Scientist: Which surface of the target, the gammaproteobacterial protein YjdM, does this 69-residue minibinder cover?

The target sequence is MHGFTLLDARTIVSLPSCPKCNSEYTYEDGSLLICPECAHEWSADAAGADASDDVKVIKDSTGNMLQDGDTVTVIKDLKVKGSSLVVKVGTKVKNIRLVDGDHDIDCKIDGIGAMKLKSEFVRKV

The starting binder is QGIYKMTISEVKEYVKKAGNKQLEVVLKFEDDISDAYIEDNILYFKFIGGAVIEYDIENKELKLPPLDP

Folding the sequences together gives this model.
């Protein structure tokens, strides 16, 4: 239960919790978020330059966030470079795994095999 | 040593006996295959254009290179 009682209405949960101590009392100071419990400071905007160095947000071709275990559909014919083999648009790919690198999706397709895809060429189902 | 070169004819016979539909798809592009060999229970297909596709014989699974549009 999310606690939408009258007492919980006094607790504002509009900013992300402190990544160090998980305090809900974080506040914004300029472009920074500050935790009064542990004095930790981080970027107020997850799309800021700071957040990009340690944690990557992987989005599909339409801007939806992807997670391990998601199902996606290929939105363009994808080819094996140096050959004539093509994975056709509309191919459904289940149980993806997000990885570091240029091809950020690692997956296995039953009856086809293991492959790596770019998230920009898939759509979350 | 464990490296066993195969001719295209030998690969075709292997695929026919195995009845593997994934390998049948690869053989549709046989004119682009420059070399095929088995090493450590993996069947490698080298293509003229530089691609390498691997088939794990034990697990019966193709492994494709990274895909691009």
């Amino acid at each position: 239960m999310h606690g939408f009682t009258l007492l919980d209405a006094r607790t504002i949960v509009s900013l992300p919790s402190c990544p160090k101590c998980n305090s809900e009392y974080t506040y914004e100071d300029g472009s920074l978020l500050i935790c009064p419990e542990c004095a930790h400071e981080w970027s107020a905007d997850a799309a800021g330059a700071d957040a990009s160095d340690d944690v990557k947000v992987i989005k599909d071709s339409t801007g939806n966030m992807l997670q391990d275990g998601d199902t996606v559909t290929v939105i363009k014919d994808l080819k094996v470079k140096g050959s004539s083999l093509v994975v056709k648009v509309g191919t459904k790919v289940k149980n993806i795994r997000l990885v570091d690198g240029d091809h950020d999706i690692d997956c296995k397709i039953d009856g086809i095999g293991a492959m790596k895809l770019k998230s920009e060429f898939v759509r979350k189902v | 040593q464990g490296i066993y070169k195969m001719t295209i004819s030998e690969v075709k016979e292997y695929v026919k006996k195995a009845g593997n539909k994934q390998l049948e798809v690869v053989l549709k592009f046989e004119d682009d295959i420059s070399d095929a060999y088995i090493e450590d229970n993996i069947l490698y297909f080298k293509f003229i254009g530089g691609a390498v596709i691997e088939y794990d014989i034990e697990n019966k699974e193709l492994k494709l290179p990274p895909l691009d549009p």

Colleague: It covers the target's loop from Lys76 to Val87, the stretch from Gly111 to Leu117, mostly strand, and nearby His103, Lys108 and Phe121. The binder uses its second helix, several strands and its C-terminal tail. All structures and binding outcomes here are predictions from computed complexes, not measurements.

Scientist: Let's compare each candidate with the best so far, the reference. What does L62R do?

Colleague: Binder Leu62, in the fourth strand, forms a backbone hydrogen bond with target Ala114. Arginine is predicted to diminish binding sharply, and no reliable pose emerges. It could form the same backbone bond, so the trouble may be a charge replacing a hydrophobic side chain that steadies the strand.

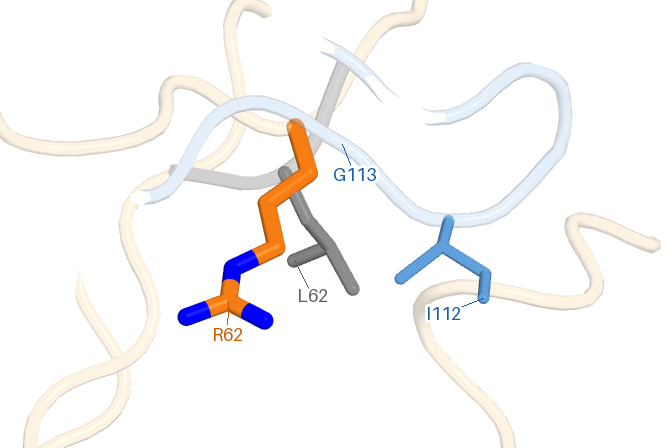
L62R overlaid on the reference pose near target Ile112 and Gly113, with the old side chain gray, the new one orange and target residues blue. In every panel, a dashed line is a polar contact in that particular model; some don't hold up in repeat predictions, and the text doesn't count them.

Scientist: And P66I with D68L, in the tail?

Colleague: Binder Pro66 rests against target His103, while Asp68 hydrogen-bonds to that histidine and, backbone to backbone, to target Lys79. The pair ranks worse, with an uncertain pose. Losing either proline's rigidity or aspartate's polarity could be responsible.

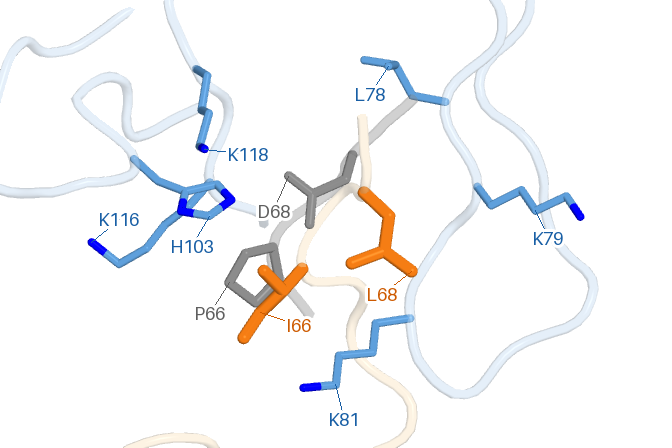
P66I and D68L with target Leu78, Lys79, Lys81, His103, Lys116 and Lys118.

Scientist: What about V25N?

Colleague: Val25, on the binder's second helix, has no consistent target contact. This candidate ranks far better and becomes the reference. Asn25 hydrogen-bonds to the backbone of target Gly111, and binder Leu64 gains contact with target Ile112. The amide probably helps seat the helix through a bond that valine's side chain cannot offer.

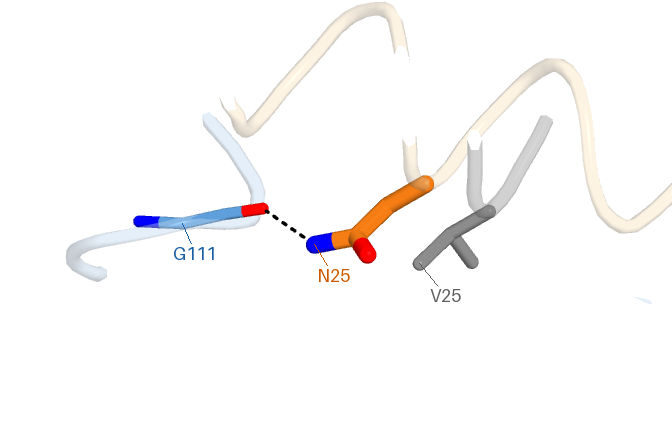
V25N beside target Gly111.

Scientist: With Asn25 in place, how do F47V and D68N fare?

Colleague: Phe47, in the binder's second strand, lies against target Ser83 and Leu85, and Asp68 bonds to target Lys79 and His103. The candidate is expected to be a much weaker binder and cannot be placed reliably. A smaller packing surface, the lost charge or both may explain it.

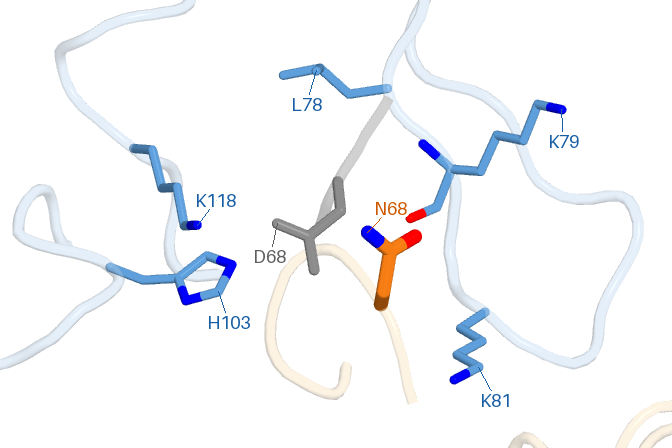
D68N overlaid on the reference pose near target Leu78, Lys79, Lys81, His103 and Lys118.

Scientist: What happens with P69Q?

Colleague: The binder's terminal Pro69 nestles against target Lys76, Leu78 and Phe121. Glutamine is expected to hurt badly, leaving the pose unresolved. A compact nonpolar ring likely suits this largely hydrophobic patch better than a flexible amide.

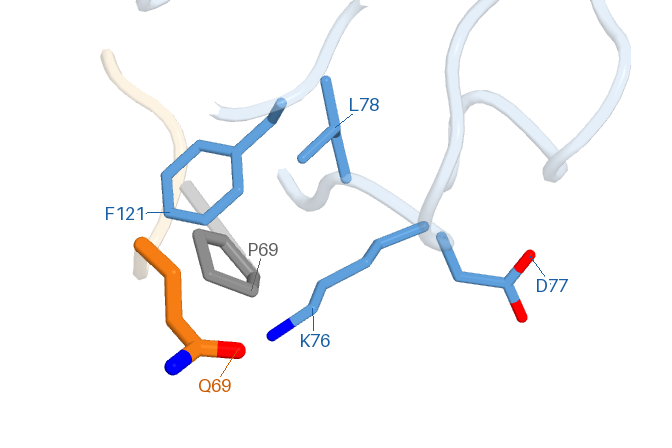
P69Q overlaid on the reference pose near target Lys76, Asp77, Leu78 and Phe121.

Scientist: And P65N?

Colleague: Binder Pro65 begins the tail and touches target Val80. With asparagine, the design ranks far worse and has no dependable pose. Proline may both cover the valine and restrict the backbone so that the tail follows the target.

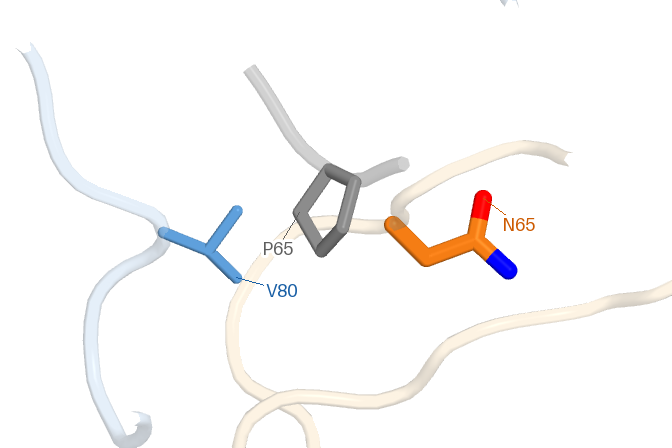
P65N overlaid on the reference pose beside target Val80.

Scientist: How does L62Q compare?

Colleague: This again replaces the leucine whose backbone pairs with target Ala114. Glutamine is predicted to diminish binding greatly, and its placement is unclear. Since it is neutral, charge alone cannot explain both mutations here. I infer that the binder needs a hydrophobic side chain to support this strand.

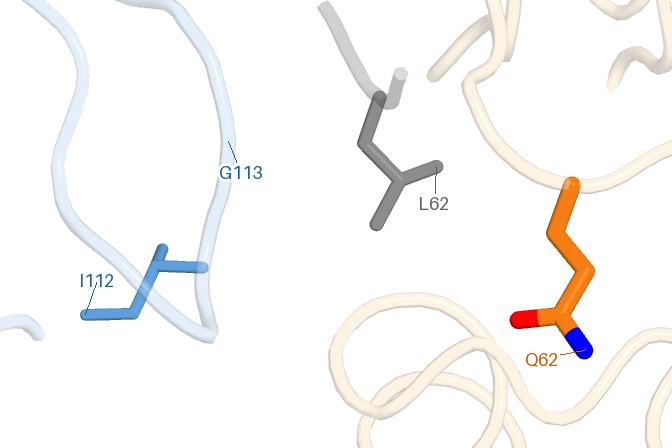
L62Q overlaid on the reference pose near target Ile112 and Gly113.

Scientist: What about L64H together with D68N?

Colleague: Leu64, in the binder's fourth strand, contacts target Val80, Ile112 and Met115 and pairs with the Ala114 backbone. Binder Asp68 holds target Lys79 and His103. A much weaker binder is expected, with no trustworthy pose. Polar histidine may fit that hydrophobic cluster poorly, but D68N could also contribute.

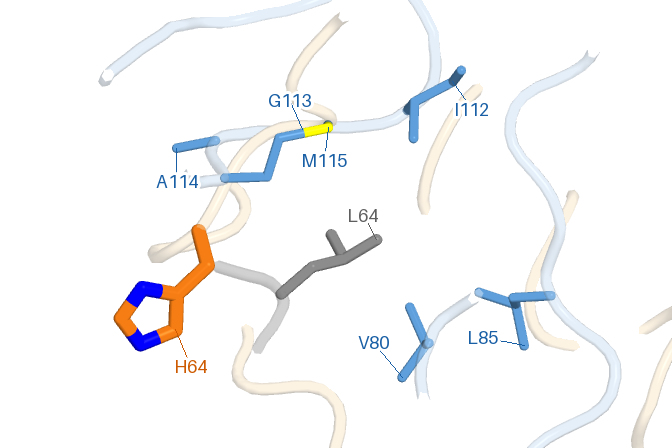
L64H overlaid on the reference pose among target residues including Val80, Ile112, Ala114 and Met115.

Scientist: And Q22Y with G50N?

Colleague: Gln22, on the binder's second helix, leans on target Gly111 and Ile112, while Gly50, in its third strand, only grazes target Gly82. This candidate ranks far worse, and its binding geometry is uncertain. Either larger side chain might crowd the target's backbone.

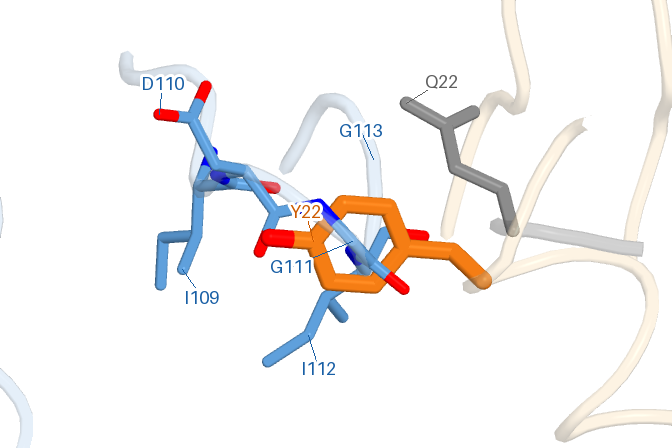
Q22Y overlaid on the reference pose beside target Ile109 through Gly113.

Scientist: What do F29Y and D32E do?

Colleague: Both sit on the binder's second helix, where Phe29 contacts target Ser84 and Leu85, and Asp32 hydrogen-bonds to Ser84. Together they are predicted to boost binding, and they join Asn25 in the reference. Tyr29 keeps the same partners, while Glu32 lies against Ser84 and bonds to its backbone as well. Binder Leu64 gains target Leu85, though binder Ala51 loses target Ser83. Glutamate's longer reach is a plausible reason, but neither mutation appears alone.

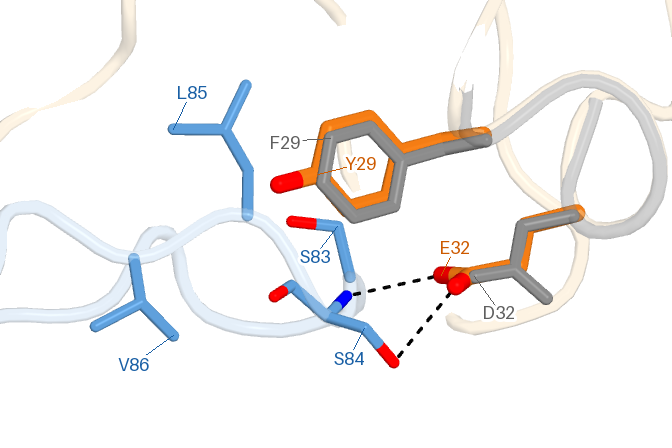
F29Y and D32E with target Ser83, Ser84, Leu85 and Val86.

Scientist: How about A51D on that reference?

Colleague: Ala51, in the binder's third strand, sits against target Gly82, their backbones hydrogen-bonded. Aspartate is expected to hurt considerably. It contacts target Val80 and Lys81 instead, bonding to the Lys81 backbone. Other contacts form, but the binder loses the Asn25 bond to target Gly111 and Glu61's packing against target Lys108. Accommodating a larger, charged group seems to shift the interface.

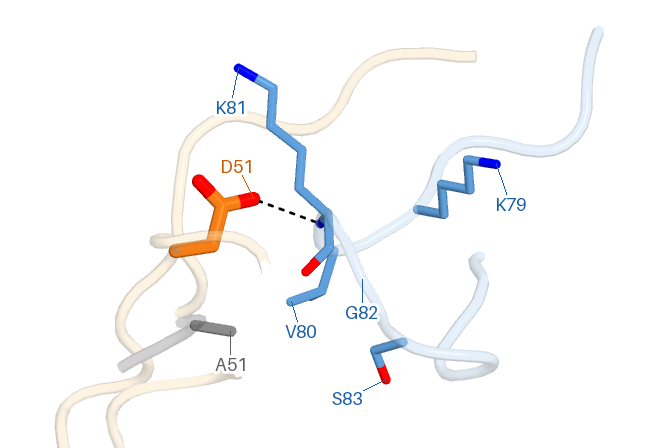
A51D beside target Lys79 through Ser83.

Scientist: And K5Y?

Colleague: Lys5 lies in a binder loop with no persistent target contact. The candidate ranks about the same, so the reference stands. Tyrosine doesn't engage the target either, which probably explains this, although binder Lys21 picks up a contact with target Gly111.

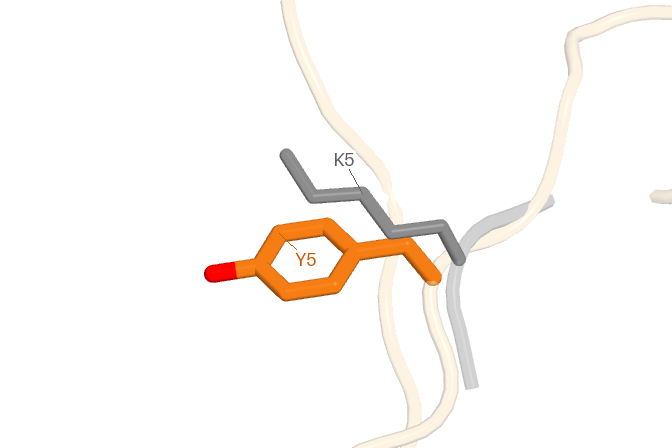
K5Y, with no target residue close enough to draw.

Scientist: What does I53F change?

Colleague: Ile53, in the binder's third strand, just brushes target Leu85. Phenylalanine is expected to help, and it is carried into the reference. The ring packs against target Val80 and Leu85, while the binder loses Asn25's bond to target Gly111 and Leu64's contact with Val80. Fuller coverage of the hydrophobic patch apparently outweighs those losses.

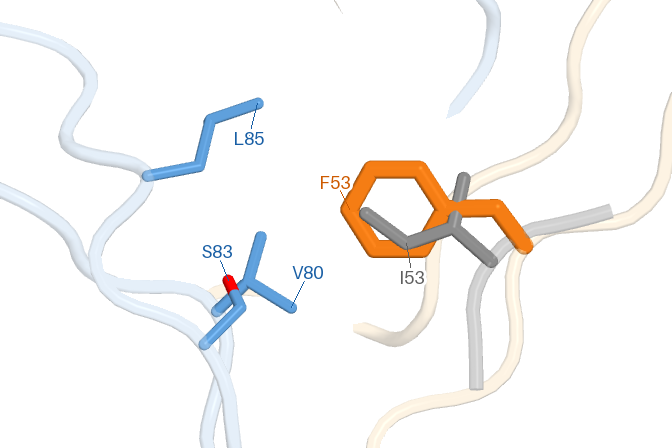
I53F with target Val80, Ser83 and Leu85.

Scientist: How do L64Y and P69D fare together?

Colleague: Binder Leu64 now touches target Leu85, Ile112 and Met115 and still pairs with Ala114, while binder Pro69 meets target Lys76, Leu78 and Phe121. The candidate ranks worse. Yet Tyr64 adds target Val80 and Gly113, and Asp69 forms a hydrogen bond to target His103 and a salt bridge with Lys118. The contacts don't clearly explain the result. The cost may lie in tail packing, since position 69 leaves target Lys76 and Leu78, and binder Leu67 leaves target Lys79 and Val87.

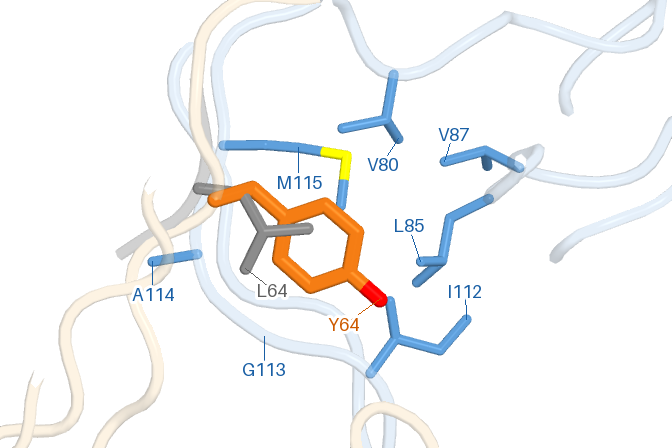
L64Y with target Val80, Leu85, Val87 and Ile112 through Met115.

Scientist: What about E32Y with D68W?

Colleague: Binder Glu32 hydrogen-bonds to target Ser84, and binder Asp68 to target Lys79 and His103. These mutations are predicted to diminish binding severely, with no convincing pose. Bulky aromatics may disrupt either polar site, though their effects can't be separated.

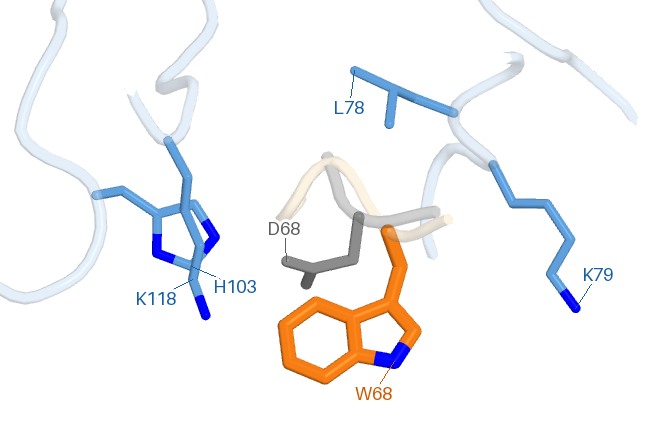
D68W with target Leu78, Lys79, His103 and Lys118.

Scientist: And Q22D with A51F?

Colleague: Binder Gln22 lies along target Gly111, Ile112 and Gly113, and binder Ala51 pairs closely with target Gly82. This is expected to be a far weaker binder, and its pose is in doubt. Aspartate may be too short to keep glutamine's packing, or phenylalanine too large for alanine's space.

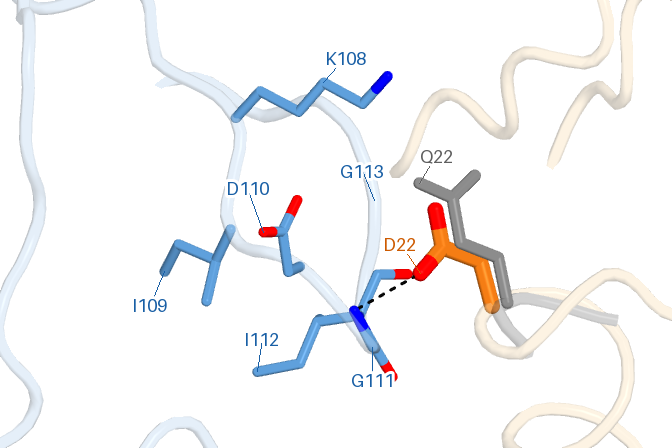
Q22D beside target Lys108 through Gly113.

Scientist: Which design ranks best overall?

Colleague: The one carrying V25N, F29Y, D32E and I53F. It ranks far better than the start, and its interface is predicted with confidence.

Its sequence is QGIYKMTISEVKEYVKKAGNKQLENVLKYEDEISDAYIEDNILYFKFIGGAVFEYDIENKELKLPPLDP

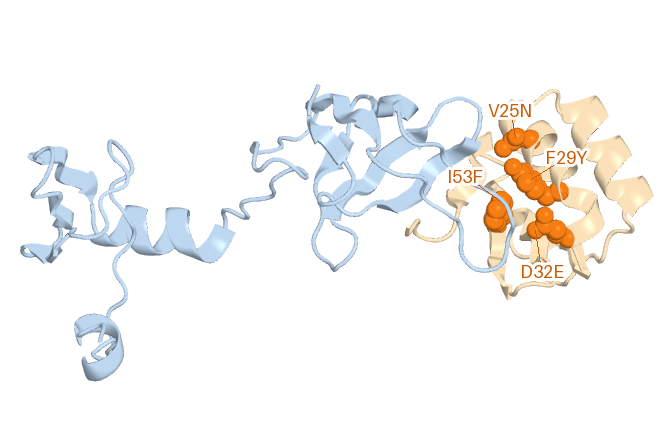
The final complex, with the target pale blue, the binder pale orange and side chains that differ from the start as orange spheres.

Scientist: So what does this target want from a binder?

Colleague: The predictions favor a strand that pairs with target Ala114 through binder Leu62 and Leu64, surrounded by hydrophobic packing. Binder Phe53 covers target Val80 and Leu85, while Leu64 meets target Leu85, Ile112 and Met115. In the tail, Leu67, though never varied, sits among target Leu78, Val80, Val87, Met115 and Leu117, with prolines favored at binder positions 65 and 69.

Around that center, they favor polar groups that can reach the target's loops. These are binder Asn25, although its bond to target Gly111 is absent from the final model, and Glu32 at target Ser84, accompanied by Tyr29. Keeping binder Gln22, Phe47 and Asp68 looks prudent, but as with Leu64, the evidence comes only from paired mutations.

They disfavor polar replacements for binder Leu62, Pro65 and Pro69, and a charged or possibly bulky residue at position 51, where small alanine lies close to target Gly82. Even a new salt bridge need not improve predicted binding when packing is lost alongside it.